A minibinder against a Virgibacillus DUF5082 protein

The target was a DUF5082 domain-containing protein from Virgibacillus.

Target sequence: MSILLWISIQILSLQGSVHLLEQRIEERKKDLARLQQTATKLTACKSDFVDKKSLCMQPELGTTTWHGELATAFDNFRKEQLHVSYMAIPNEQMSATLGELQREMKAIEEEIAGWERTVSSLQTNIDALFEQKREELTKG

Starting binder sequence: QFSEKDAKQFIKNAEAFLEAAKGKPKALKKYLKLLEKALDEVDGNDPEKIKALKEVIRKIKEML

Predicted complex (target, then binder):
Amino acid sequence: MSILLWISIQILSLQGSVHLLEQRIEERKKDLARLQQTATKLTACKSDFVDKKSLCMQPELGTTTWHGELATAFDNFRKEQLHVSYMAIPNEQMSATLGELQREMKAIEEEIAGWERTVSSLQTNIDALFEQKREELTKG
Amino acid sequence: QFSEKDAKQFIKNAEAFLEAAKGKPKALKKYLKLLEKALDEVDGNDPEKIKALKEVIRKIKEML
């Protein structure tokens, strides 16, 4: 009996490993989908920030609105400080976050691919054990 | 033919099953009964197989 029982134990153990890895793959694929959605939303938000950059320079200052030495000083501040700080959001902060998301997504994809290769190898071993079990059952 | 390497591989594969069966006491009990039957049937001159079976049995009992 011990050979058939031992084969059955090995099959059960390997099937458990496949089950665990398939659960991890499924969960990680959900994580990947959530990051992909986040990256899409952040890209759209970045585009919106860029599209609205002109609002930092409105209203325009001149003879029909506000002018004089204080208006000129404010306009210089707006150009050099406010607009620069505004554009740092999409160009630096959002771009850096997108880069981090993309690197994490790539790491998850590689992790999934590794687990998928392991599942394939374990399935081959399981098939071999089932073949061995069939051979033992036909011996007697 | 059951070597220390085979024992380590068996334990590694069994631990993956235990993780998948976490929170599933019926599956753990079924596996435990199978391992206990195997321990009763193992040749007394196969210490690596006996050691590996006892280790997995111990881990299952801790999970139950």

Every structure and binding outcome described here was computed rather than measured.

The first variant, K49M, lost predicted affinity. In the binder's third helix, K49 had rested against target W6, whereas the methionine variant could not be placed reliably. Both side chains can cover an aromatic ring, so lysine's charge may have mattered. The starting binder remained the working design, which was replaced only when a variant improved on it.

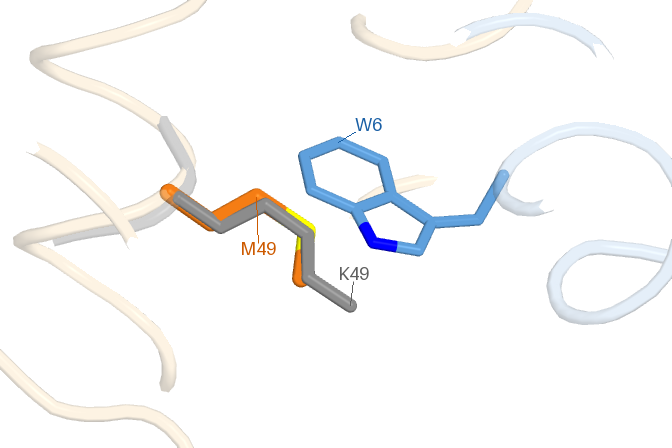
K49M overlaid on the earlier pose near target W6, with the old side chain gray, the new one orange and target residues blue. Dashes in these pictures mark polar contacts in a single prediction; some don't hold up in repeat predictions, and the text doesn't count them.

Y31M, in the second helix, was a predicted loss for binding. The tyrosine had only grazed target I9 and S13, yet methionine left the binder without a dependable pose. Such light contacts did not readily explain the loss.

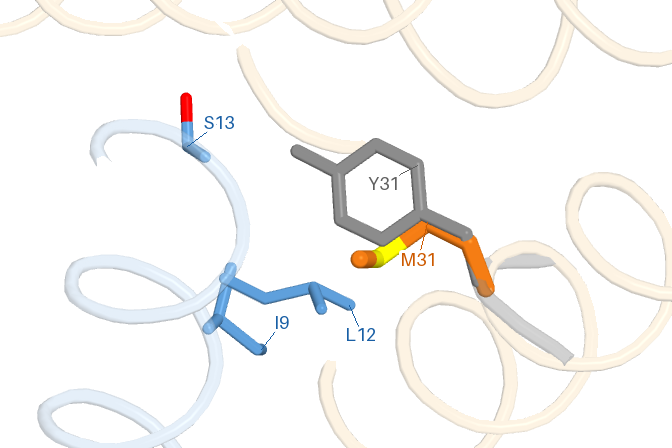
Y31M overlaid on the earlier pose near target I9, L12 and S13.

The same position was then mutated to valine, Y31V, and predicted binding declined. No convincing complex emerged. As neither a flexible nor a branched aliphatic residue could substitute beside target I9 and S13, the tyrosine's ring or hydroxyl probably contributed.

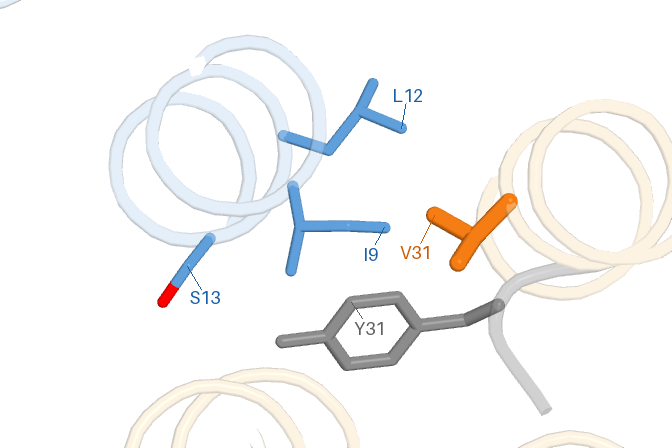
Y31V beside target I9, L12 and S13.

The computed verdict on K29R, also in the second helix, was a gain. Neither lysine nor arginine made steady contact with the target, but binder Y31 acquired a hydrogen bond to target S13. The benefit of this charge-preserving mutation was presumably indirect. R29 entered the working design.

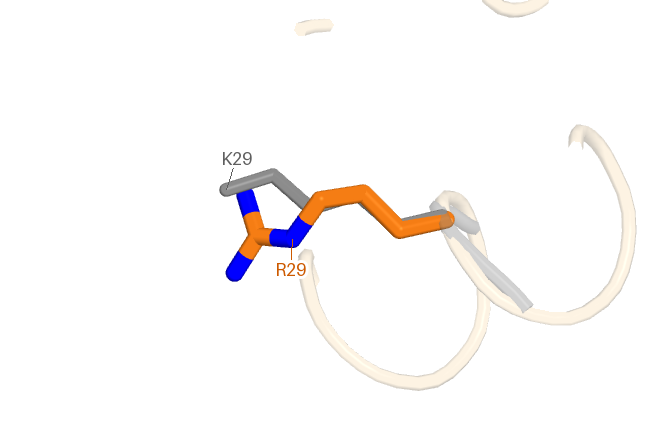
K29R, with the old binder overlaid on the new pose and no target residue close enough to draw.

With A20S swapped into the first helix, the design became a stronger predicted binder. Alanine had touched target G16, H19 and L20. Serine, similarly small but polar, kept G16 and H19 and gave up L20, while binder F17 lost its contact with target G16. These lost contacts did not explain the gain. S20 was carried forward alongside R29.

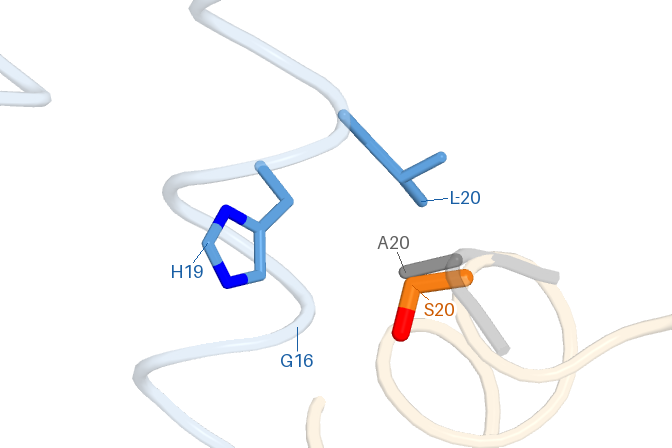
A20S beside target G16, H19 and L20.

Variant A16I showed a large loss of predicted affinity. The first-helix alanine had sat against target S17, and with isoleucine the binder found no reliable placement. The larger, branched side chain probably lacked room in this arrangement of the helices.

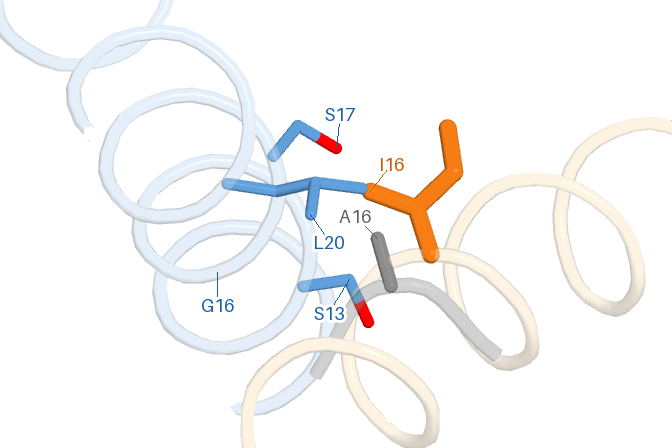
A16I beside target S13, G16, S17 and L20.

A38I was a large loss for modelled binding. A38, in the second helix, had packed against target L5, but the variant had no well-defined pose. Although isoleucine suits a leucine neighbour chemically, the space may have accommodated little more than a methyl group.

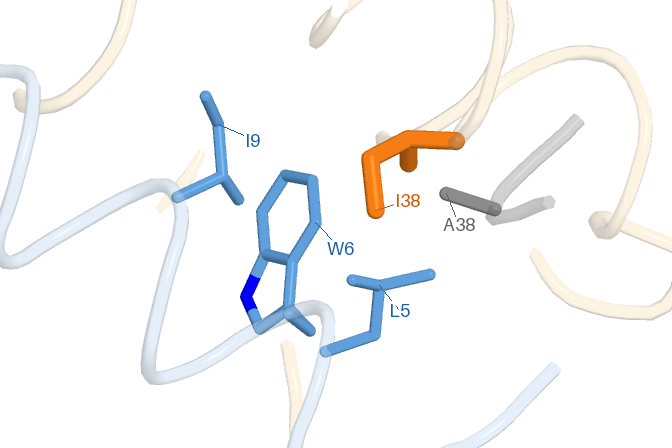
A38I beside target L5, W6 and I9.

Two mutations were made together, F2Y and F17Y, and predicted binding declined. Binder position 2, in the N-terminal loop, stayed against target W6. Position 17, in the first helix, kept target L12 and added G16, while binder Y31 lost target I9. The added hydroxyls may have been unwelcome against nonpolar surfaces, but neither mutation was tested alone.

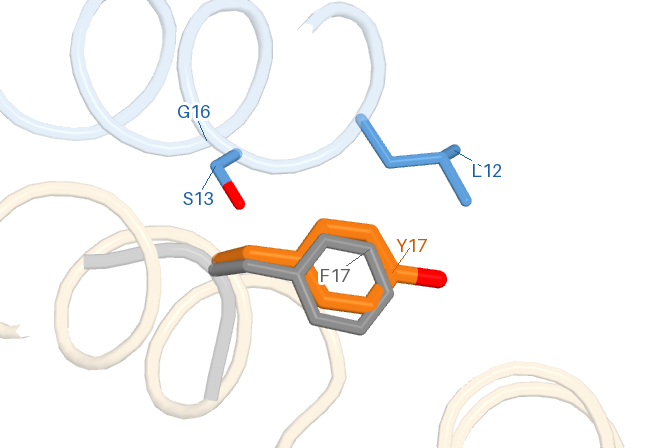
F17Y beside target L12, S13 and G16.

The prediction for L35I was a loss. Both residues at this second-helix position contacted target I9, but binder Y31 again lost its own contact with I9. Moving the branch point closer to the backbone may have disturbed the packing one helical turn away.

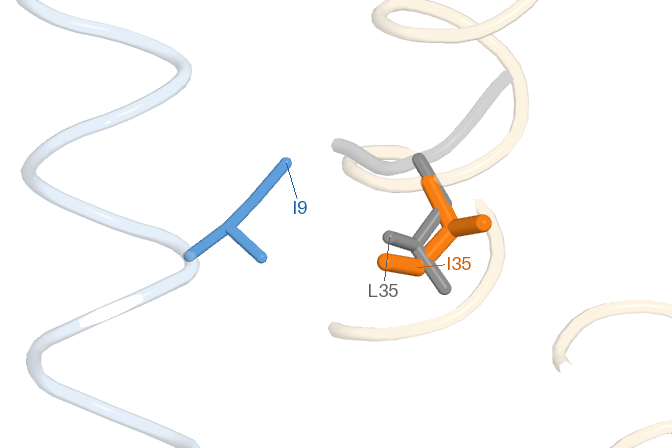
L35I beside target I9.

Swapping in Y31L gave a far weaker predicted binder. In the working design, Y31 lay against target I9 and L12 and hydrogen-bonded to S13; with leucine, no trustworthy pose remained. Like methionine and valine, leucine supplied hydrophobic surface without a ring or hydroxyl, suggesting that hydrophobicity alone was insufficient here.

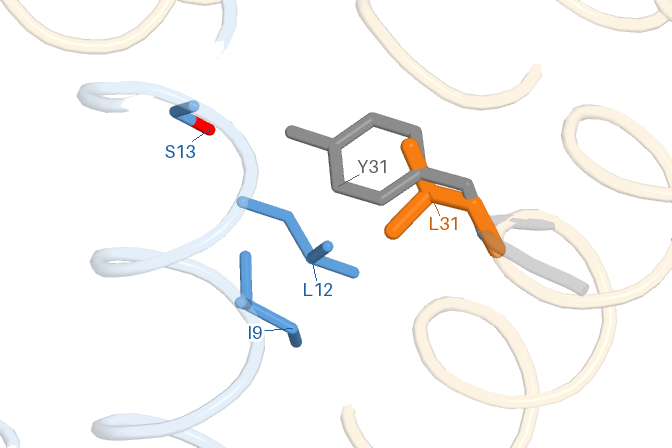
Y31L overlaid on the earlier pose near target I9, L12 and S13.

The variant combining F17Q and K49H suffered a large loss of predicted affinity. Binder F17 had covered target L12, while K49 by then had no steady partner on the target. The new complex was too uncertain to interpret. Placing a polar amide against leucine was a plausible cost, though the histidine could also have contributed.

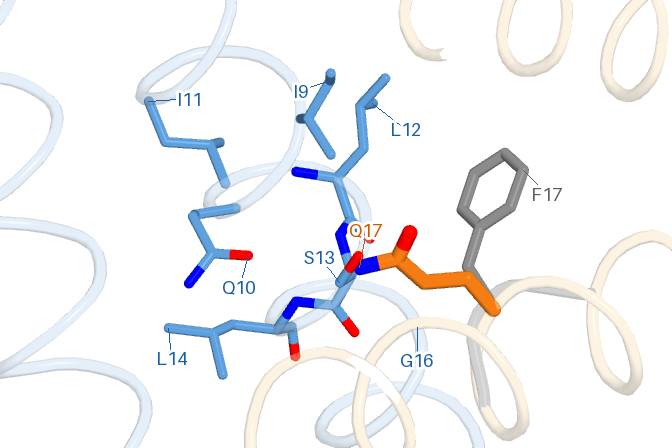
F17Q overlaid on the earlier pose near target I9 through L14 and G16.

E19Y, in the first helix, was a large predicted loss for binding. The glutamate had leaned on target L20, presumably through its methylene groups, and the tyrosine variant had no credible placement. The ring may have been too bulky, or the lost charge may have mattered.

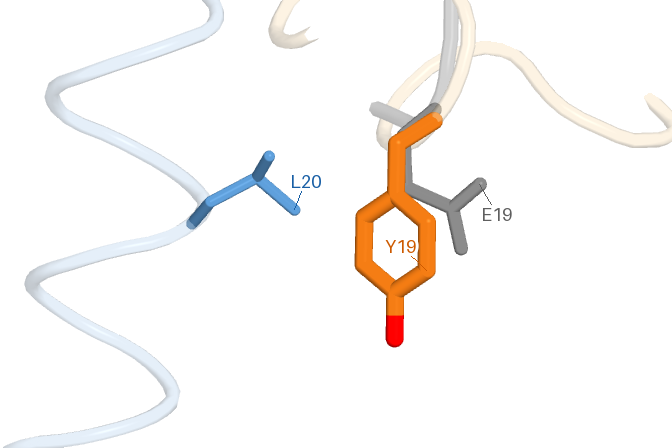
E19Y overlaid on the earlier pose near target L20.

The binder next received L34V, and modelled binding declined steeply. From the second helix, L34 had spanned target L5 and I9, a helical turn apart. The valine variant could not be positioned with confidence, perhaps because the shorter side chain failed to bridge them. Valine is also less favorable in helices.

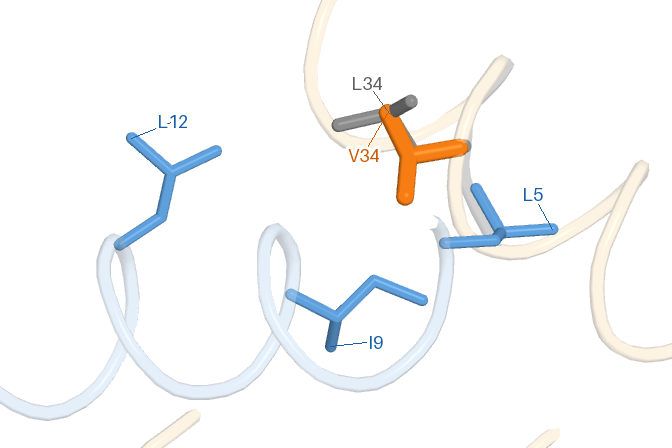
L34V overlaid on the earlier pose near target L5, I9 and L12.

The computed result for E19P with K49Q was a large loss. Binder E19 had contacted target L20, K49 had lacked a lasting contact, and the variant yielded no reliable complex. Proline lacks the backbone NH needed for helical hydrogen bonding and may have distorted the first helix, but its effect was not separated from that of K49Q.

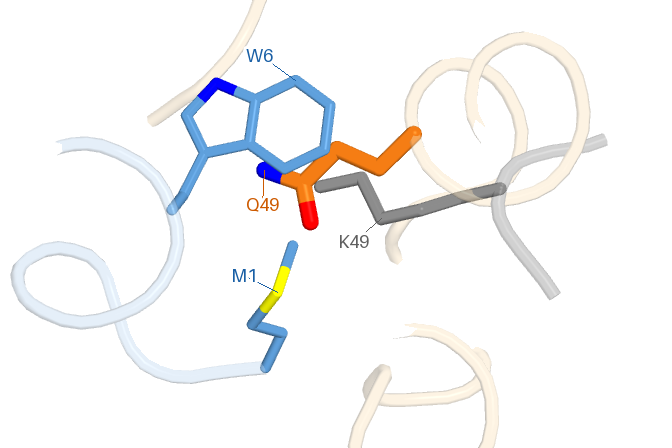
K49Q beside target M1 and W6.

With L35F and E41M in the second helix, the design became a much weaker predicted binder. L35 had packed against target I9, and E41 had just brushed target M1, S2 and L5. Afterwards the pose was uncertain. Crowding by the phenyl ring and removal of a charge near the target's N-terminus were both possible causes.

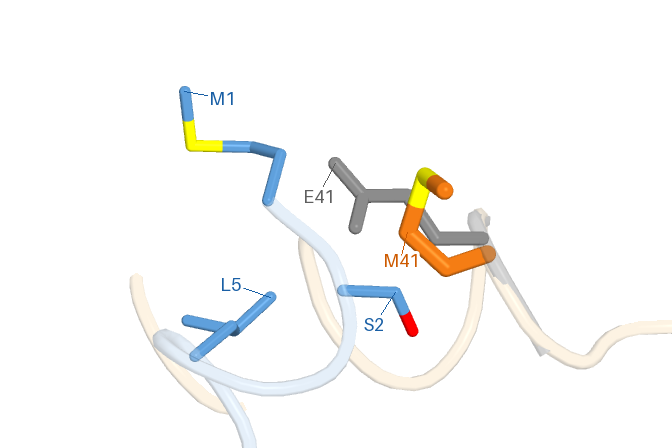
E41M overlaid on the earlier pose near target M1, S2 and L5.

The variant combining A16I and S20A showed a large gain in predicted affinity. The pose shifted. Where binder A16 had met target S17, I16 reached T118 and L122, on another helical segment. The restored A20 exchanged serine's contacts with target G16 and H19 for L20 and L21, and its backbone hydrogen-bonded to target R24. Binder F10 traded target I9 for Q10, binder F17 traded target L12 for G16, binder N13 gained target L14, and binder E19 left target L20.

The two positions appeared coupled. A16I had been strongly unfavorable alongside S20, and alanine had been inferior to serine at position 20 alongside A16. A nonpolar methyl group against the target's leucines probably permitted a pose in which isoleucine had room to pack. Both mutations entered the working design.

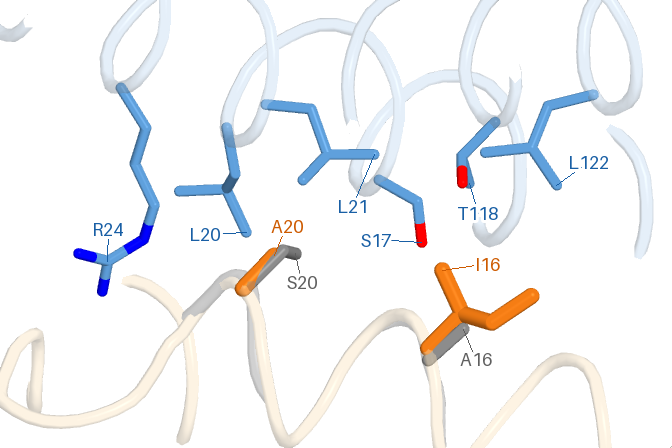
A16I and S20A, with the old binder overlaid on the new pose, near target S17, L20, L21, R24, T118 and L122.

A27L with E41D, both in the second helix, was a large predicted loss for binding. A27 had fitted against target L20, which the larger leucine scarcely touched, while D41 retained glutamate's contact with target L5. Binder F17 lost target L20, and the hydrogen bonds from the binder's K22 backbone to target R24 and from binder K24 to target Q23 disappeared. The clustering of losses suggested that leucine had wedged this end of the interface apart, although E41D could not be excluded. Neither mutation was kept.

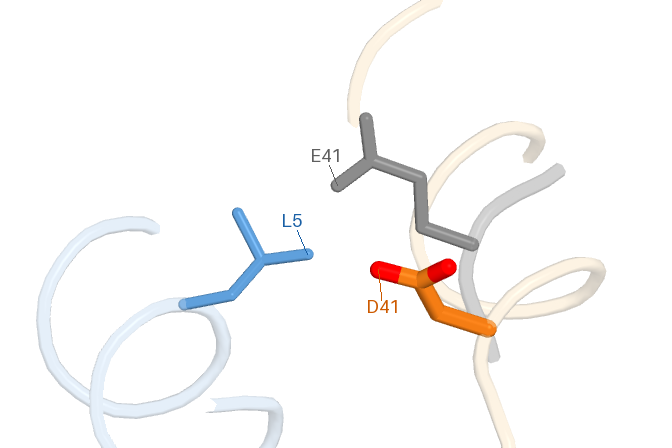
E41D beside target L5.

The best design overall was therefore the one produced by A16I with S20A. It differed from the start only by A16I and K29R, had a confidently modelled interface, and was predicted to bind far better.

Final binder sequence: QFSEKDAKQFIKNAEIFLEAAKGKPKALRKYLKLLEKALDEVDGNDPEKIKALKEVIRKIKEML

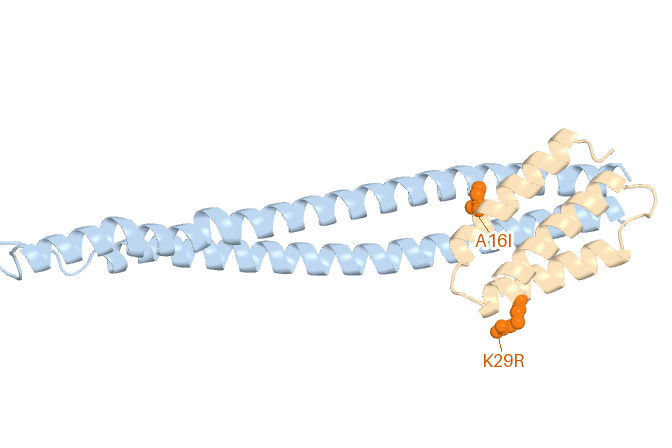
The whole final complex, with the target pale blue, the binder pale orange and side chains that differ from the start as orange spheres.

The predictions favored a binder that covered the largely hydrophobic face of the target's N-terminal helix. At one end, binder F2, F10, K49 and L53 gathered around target W6, and binder E41 met target L5. In the middle, the preferred binder residues were leucine at 34 against target I9 and L12, tyrosine at 31 against target S13, and leucine at 35. At the other end, binder F17, A20 and A27 surrounded target L20, flanked by hydrogen bonds to target Q23 and R24. Isoleucine at binder position 16 extended the interface to target T118 and L122, but was favored with alanine at 20 and not with serine. Arginine at 29 helped without steady target contact.

The predictions disfavored aliphatic replacements for binder Y31, beta-branched residues at 34, 35 and 38, tyrosine at 19 and methionine at 49, all tested before the pose shifted. More tentatively, because the mutations came in pairs, they argued against added polarity at 17, proline at 19 and extra bulk at 27 or 35.